Interviewer: What is the target, and where does the binder sit?

Designer: It is a T2SS/T4P/T4SS family ATPase from Lysinibacillus, possibly just one domain of it. The site combines strands with neighbouring helices, and a 69-residue minibinder lies across both. The structures and binding effects here are all computed, not measured, and may be mistaken.

Interviewer: The target sequence is: MQNFETVVEQKCEQLLLKAYNFGASDILLVPESVHYRIYFRKYDRLLHAGELPHDLAERMISFYKFLAALDISERRKPHLYN

The starting binder is: MPTAEERAEELYRRLKRAAARALRESGGDVREAYRRLLEASDTDALALIWYLERARRRGDPEAFERFVR

In silico complex, binder last:
Amino acid sequence: MQNFETVVEQKCEQLLLKAYNFGASDILLVPESVHYRIYFRKYDRLLHAGELPHDLAERMISFYKFLAALDISERRKPHLYN
Amino acid sequence: MPTAEERAEELYRRLKRAAARALRESGGDVREAYRRLLEASDTDALALIWYLERARRRGDPEAFERFVR
């Protein structure tokens, strides 16, 4: 596999699976001077869950925003099943 | 001096305030509010991105409203 975009997509899926398995209600990626910090929200607290290089994190954020926009659009499709 | 966790909590609170404002400006339309929020913030939308991915996997349409509360 040749491309950086495939790595970004895999990292996005891995992060979502990790958060899901942890039982997190939310993920927050917080920019800091040398990296982004990952937080999972659980029990009304943010819990530190790791770090990401700046470039990777920004591309992951863009990919998640793209997926979110698709999800909103997909919900407009007619109900084909009860 | 604020810890990294305290800074993250402040950013999270800012996201919740922005989401509440977006909902008010959208007249209670959750989907429109979410679109406004995504356009307004790169970092603050990430909690909502998880909410949408989780909702997609579980069919949980109320996740945004819970986040705003």

What happens with the binder replacements E5I and L38A?

Designer: E5, in the first helix, grazes target Y39, while L38, in the second, rests against target K65. The modelled interface deteriorates, and the variant has no reliable placement. Shortening the leucine may remove useful packing, but the two effects cannot be separated.

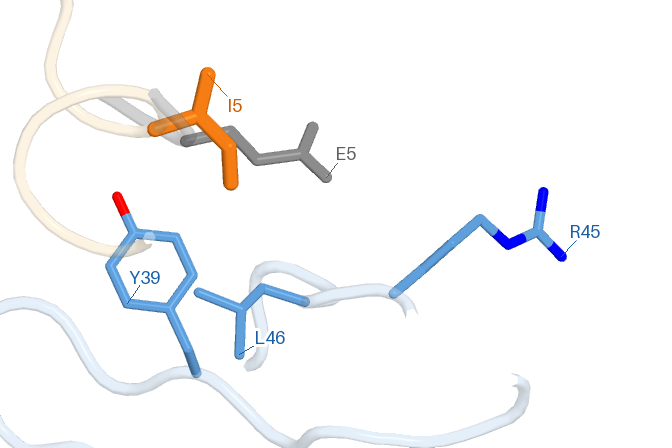
E5I, with the old side chain gray, the new one orange, and target Y39, R45 and L46 blue. In every panel, a dashed line is a polar contact in that particular model; the discussion ignores those that don't recur across predictions.

Interviewer: What about S41G with W50Y?

Designer: Both sit in loops. S41 has no steady partner, whereas W50 touches target L16, A19, Y20 and A24 through D26, hydrogen bonding to the backbone of A24 and S25. The modelled interface deteriorates sharply, leaving no trustworthy pose. Tyrosine may not reproduce tryptophan's fit, and glycine may loosen its loop.

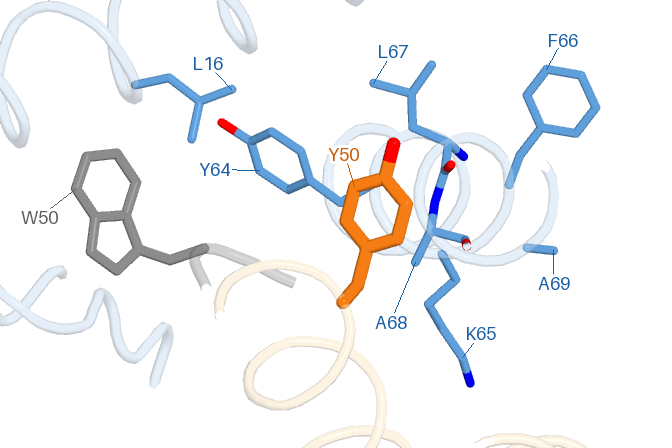
W50Y, laid onto the earlier pose, with target L16 and Y64 through A69.

Interviewer: And L46F, Y51P and A55G?

Designer: Binder L46, on the strand, contacts target L29; the other two are loop residues without stable contacts. The modelled interface improves, making this the working design. In a shifted pose, F46 pairs its backbone with target L29 and lies against I61, Y64 and K65, though binder E9 loses its salt bridge to target R41. The larger ring plausibly bridges the target's strand and helix, but the loop replacements may contribute.

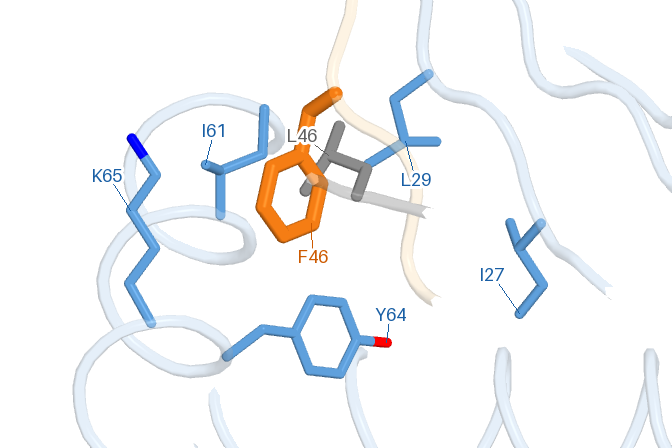
L46F with target I27, L29, I61, Y64 and K65.

Interviewer: From there, how do E9L and I49V fare?

Designer: E9, in the first helix, leans on target L46, and strand residue I49 brushes target D26. There is a large deterioration in the modelled interface. No dependable pose emerges, so contacts cannot tell us why.

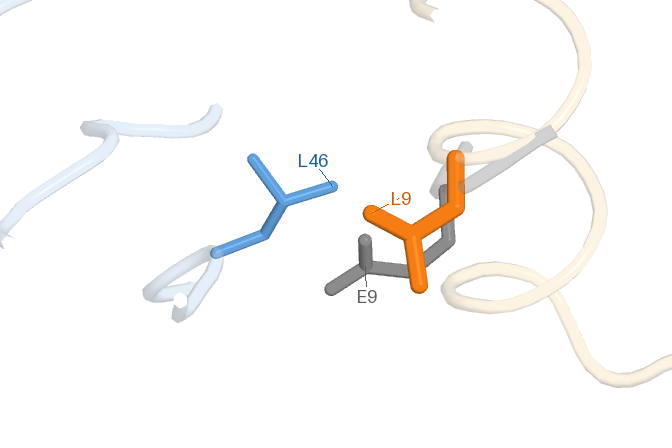
E9L beside target L46.

Interviewer: What do L11H and Y34L do?

Designer: L11, in the first helix, meets target V30; Y34, in the second, meets target A68 and I72. The modelled interface is essentially unchanged, and the working design stays. H11 still reaches V30, and L34 keeps I72. As the pose shifts, binder R7 gains a salt bridge to target E32 while F46 loses its backbone pairing, so gains may offset losses.

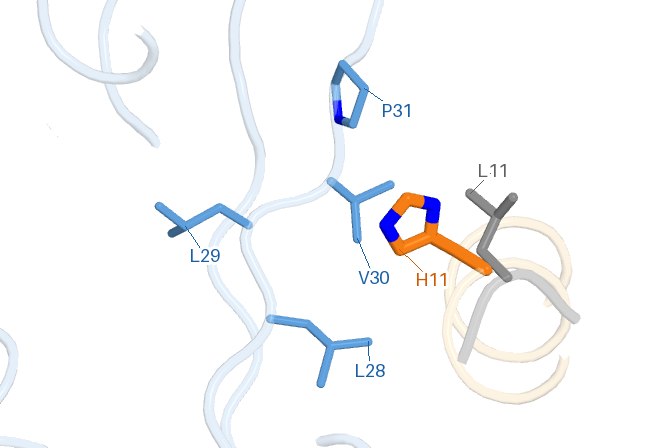
L11H with target L28 through P31.

Interviewer: How about W50L and D60L?

Designer: In the working design, W50 now touches and hydrogen bonds to target D71. D60, in the third helix, has no regular partner. The modelled interface improves greatly, and both replacements are kept. The binder shifts, with L50 settling against target A24 through I27 and pairing its backbone with S25, while L60 meets target Y81. Leucine probably fits beside the target strand better than a bulky ring, and a nonpolar residue at 60 suits an aromatic neighbour. Either could drive the gain.

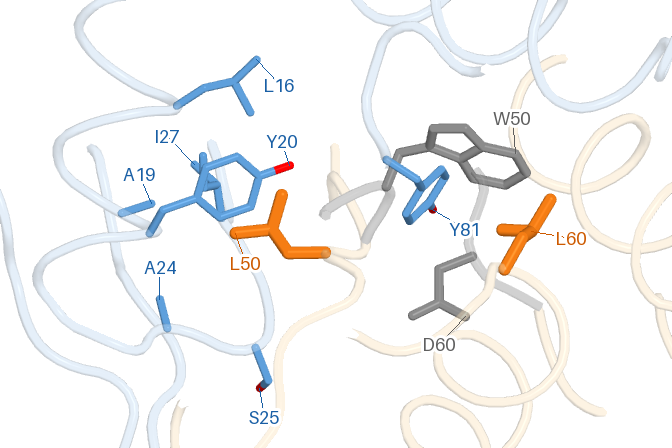
W50L and D60L with target L16, A19, Y20, A24, S25, I27 and Y81.

Interviewer: What comes of L11I with T43S?

Designer: L11 rests on target V30, and loop residue T43 makes no lasting contact. Here the modelled interface deteriorates. I11 only skims V30, and S43 remains unengaged. Branching nearer the backbone may draw the side chain away from its partner, although serine could also alter the loop.

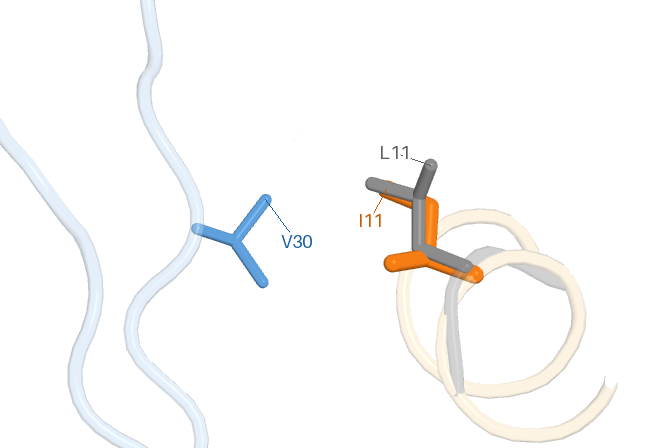
L11I beside target V30.

Interviewer: And A47I with E65L?

Designer: Strand residue A47 scarcely reaches target I27 and L28, and E65, in the third helix, has no steady contact. The modelled interface improves, so both join the working design. I47 lies against target D26 and L28, and binder E9 gains a hydrogen bond to the backbone of target L46. Isoleucine favors strands and probably fills space that alanine leaves open. L65 finds no partner, but an indirect contribution is possible.

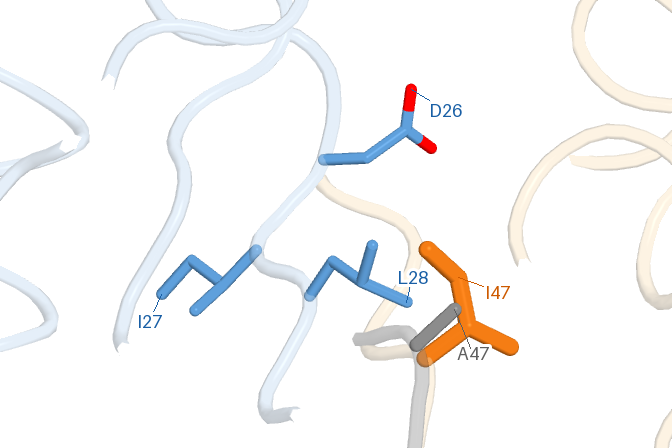
A47I with target D26, I27 and L28.

Interviewer: What about the variant with E5D, F46Y and R58Y?

Designer: E5 now forms a salt bridge with target R37, F46 sits among target L29, I61, Y64 and K65, and loop residue R58 grazes target Y81. The modelled interface deteriorates. D5 keeps the bridge and adds a hydrogen bond to target Y39, Y46 retains phenylalanine's contacts, and Y58 has no stable partner. Binder E9, however, loses its bonds to target R41 and L46. That loss, or the cost of burying a hydroxyl at 46, might be responsible.

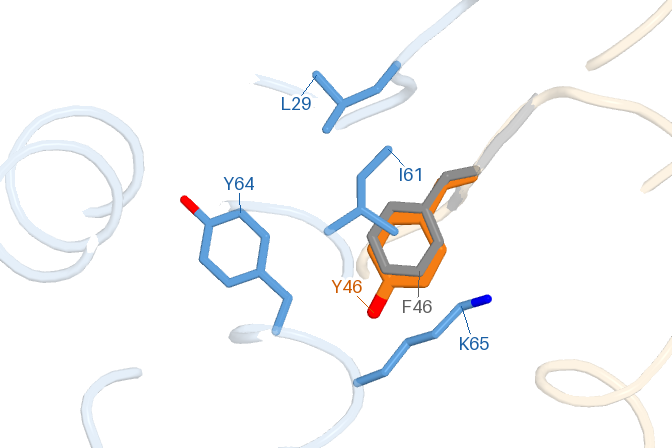
F46Y with target L29, I61, Y64 and K65.

Interviewer: How do D44K and I47M turn out?

Designer: Loop residue D44 lightly touches target V30 and P31, while I47 covers target D26 and L28. The modelled interface deteriorates markedly. K44 brushes P31 and M47 keeps isoleucine's partners, so local contacts explain little. Farther away, binder I49 and P51 let go of target Y81. Flexible methionine may brace the strand less well, or the charge reversal may be costly.

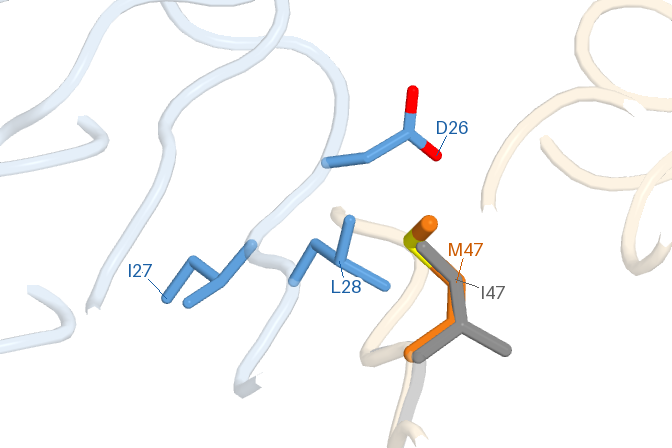
I47M with target D26, I27 and L28.

Interviewer: What follows from A8V and F46L?

Designer: A8, in the first helix, sits against target Y39, and F46 spans target L29, I61, Y64 and K65. A steep deterioration of the modelled interface follows. The new leucine misses Y64. V8 adds contact with target L46, but binder A4 and E5 lose their hold on target R37. Valine may nudge the helix away, while leucine seems to lack the ring's reach.

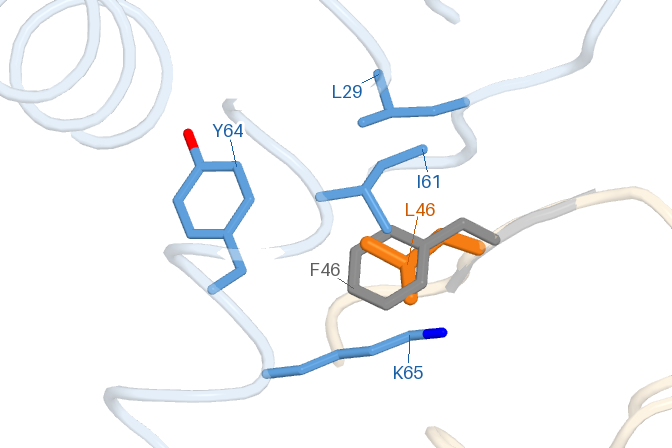
F46L with target L29, I61, Y64 and K65.

Interviewer: And F46S together with I47A?

Designer: F46 has those same four partners, and I47 has target D26 and L28. The modelled interface deteriorates severely. Both small residues make only glancing contacts, and binder L48 switches its backbone pairing from target I27 to L29. This suggests that the larger side chains hold the strand in register, since backbone hydrogen bonds alone can form in several alignments.

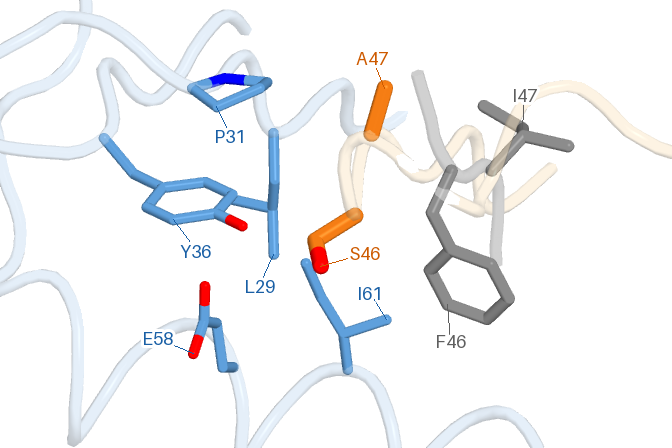
F46S and I47A, with the old binder laid onto the new pose, near target L29, P31, Y36, E58 and I61.

Interviewer: What about D44W and R57W?

Designer: These loop residues are peripheral, D44 skimming target V30 and P31, and R57 target N82. The modelled interface holds about level, and neither replacement is kept. W44 just reaches P31, and W57 has no consistent partner. Extra nonpolar bulk apparently adds little without a surface to cover.

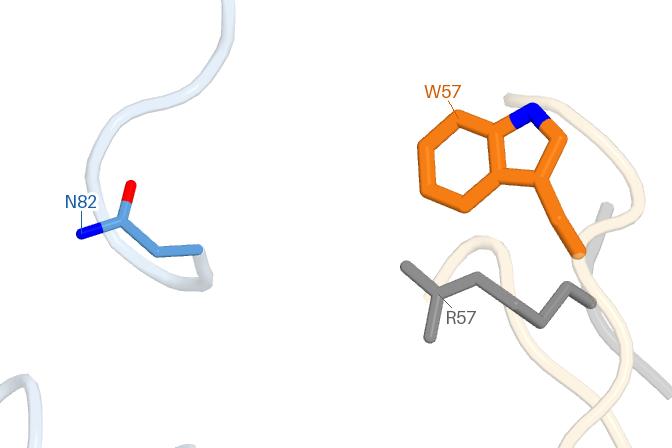
R57W with target N82.

Interviewer: How does A8Y with I47Y fare?

Designer: A8 contacts target Y39, and I47 contacts target D26 and L28. The modelled interface deteriorates heavily, and the binder cannot be placed with confidence. Crowding is a reasonable guess, especially where a large ring replaces a closely fitted methyl group.

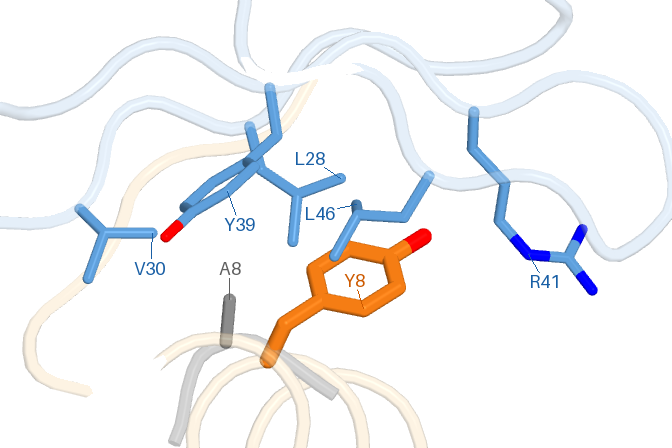
A8Y with target L28, V30, Y39, R41 and L46.

Interviewer: And F46I with L50Y?

Designer: F46 contacts target L29, I61, Y64 and K65; L50 lies along target Y20 and A24 through I27. This pair makes the modelled interface deteriorate. In a shifted pose, I46 keeps its backbone pairing but packs only against I61, while Y50 moves to target L16 and gives up the backbone bond to S25. Isoleucine may be too short for its site and tyrosine too bulky for its own.

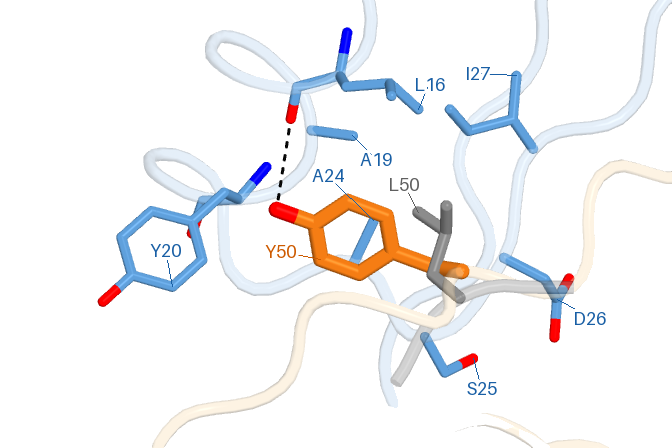
L50Y with target L16, A19, Y20 and A24 through I27.

Interviewer: What do L15I and A45W bring?

Designer: L15, in the first helix, grazes target L28, and loop residue A45 grazes target L28 through P31. The modelled interface deteriorates. Both new residues still make only faint contact, while target R41 loses its salt bridge to binder E9 and gains a hydrogen bond from binder Y12. That exchange may matter, but the replaced positions offer no clear explanation.

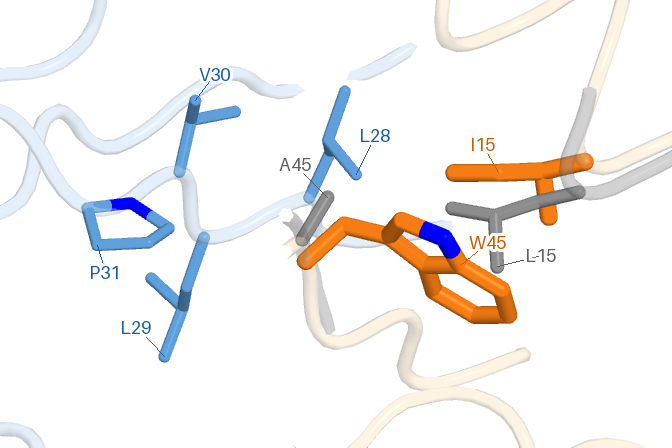
A45W and L15I with target L28 through P31.

Interviewer: What happens with Y12G, I47A and L60D?

Designer: Y12, in the first helix, hydrogen bonds to target D26 and touches L28, R41 and L46. I47 also meets D26 and L28, and L60 contacts target I72 and Y81. The modelled interface deteriorates drastically, with no credible pose. The variant probably strips packing from three places at once, and glycine may destabilize the helix too.

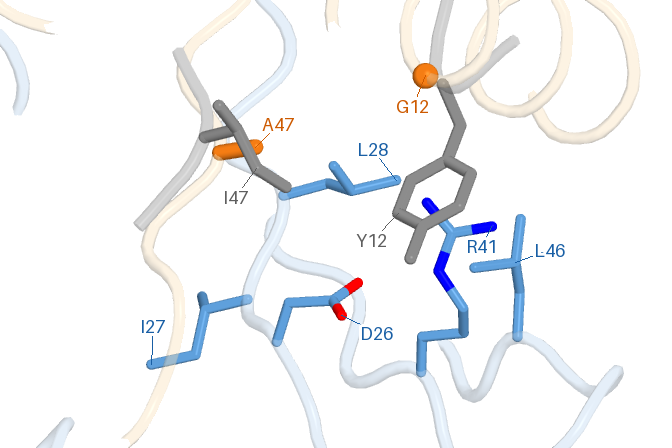
Y12G and I47A with target D26, I27, L28, R41 and L46.

Interviewer: And L11F, Y34L and F46M?

Designer: L11 touches target V30, Y34 touches target I72, and F46 occupies its site between target L29 and the helix bearing Y64. The modelled interface deteriorates substantially. L34 keeps I72, but F11 loses V30, and M46 retains its backbone pairing while losing packing against L29 and Y64. Binder I49 and P51 also release target Y81. Shape seems to matter here beyond simple hydrophobicity.

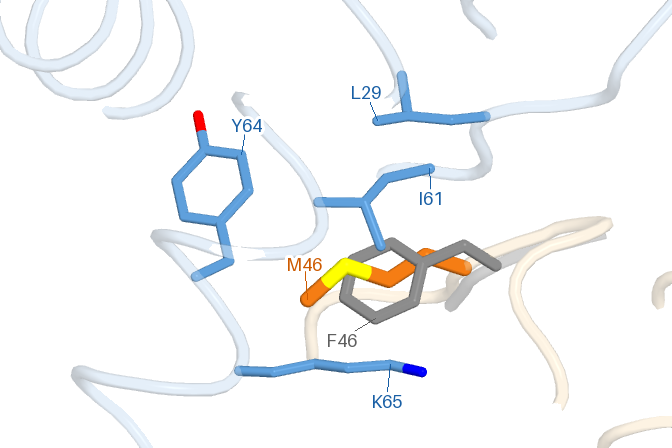
F46M with target L29, I61, Y64 and K65.

Interviewer: Which design comes out best overall?

Designer: The working design carrying L46F, Y51P and A55G, then W50L and D60L, then A47I and E65L. Its modelled interface is greatly improved over the start and is predicted with confidence.

Its sequence is: MPTAEERAEELYRRLKRAAARALRESGGDVREAYRRLLEASDTDAFILILPLERGRRRGLPEAFLRFVR

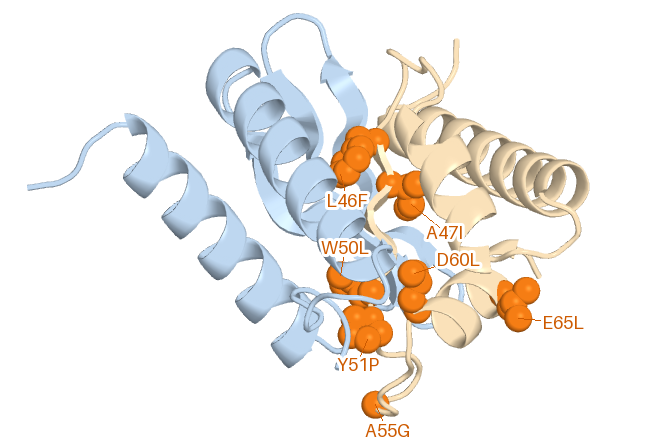
The whole final complex, with the target pale blue, the binder pale orange, and side chains that differ from the start as orange spheres.

Interviewer: So what does this target want from a binder?

Designer: The predictions favor backbone pairing along the target's strand, with binder residues 46, 48 and 50 bonded to target L29, I27 and S25. They favor phenylalanine at 46, reaching target I61, Y64 and K65; isoleucine at 47, over target D26 and L28; and leucine at 50, beside target Y20 and A24.

On the binder's first helix, they favor a small residue at 8 against target Y39, leucine at 11 on target V30, and glutamate at 9 and tyrosine at 12 for polar bonds to target R41 and D26. Elsewhere, a nonpolar residue at 60 covers target I72 and Y81, and binder P51 also rests on Y81.

They argue against shrinking 12, 46 or 47, enlarging 8, putting a bulky aromatic at 50, or treating hydrophobic residues as interchangeable, and they show no benefit from tryptophans in peripheral loops. Because every variant combines replacements, each of these single-position preferences remains an inference.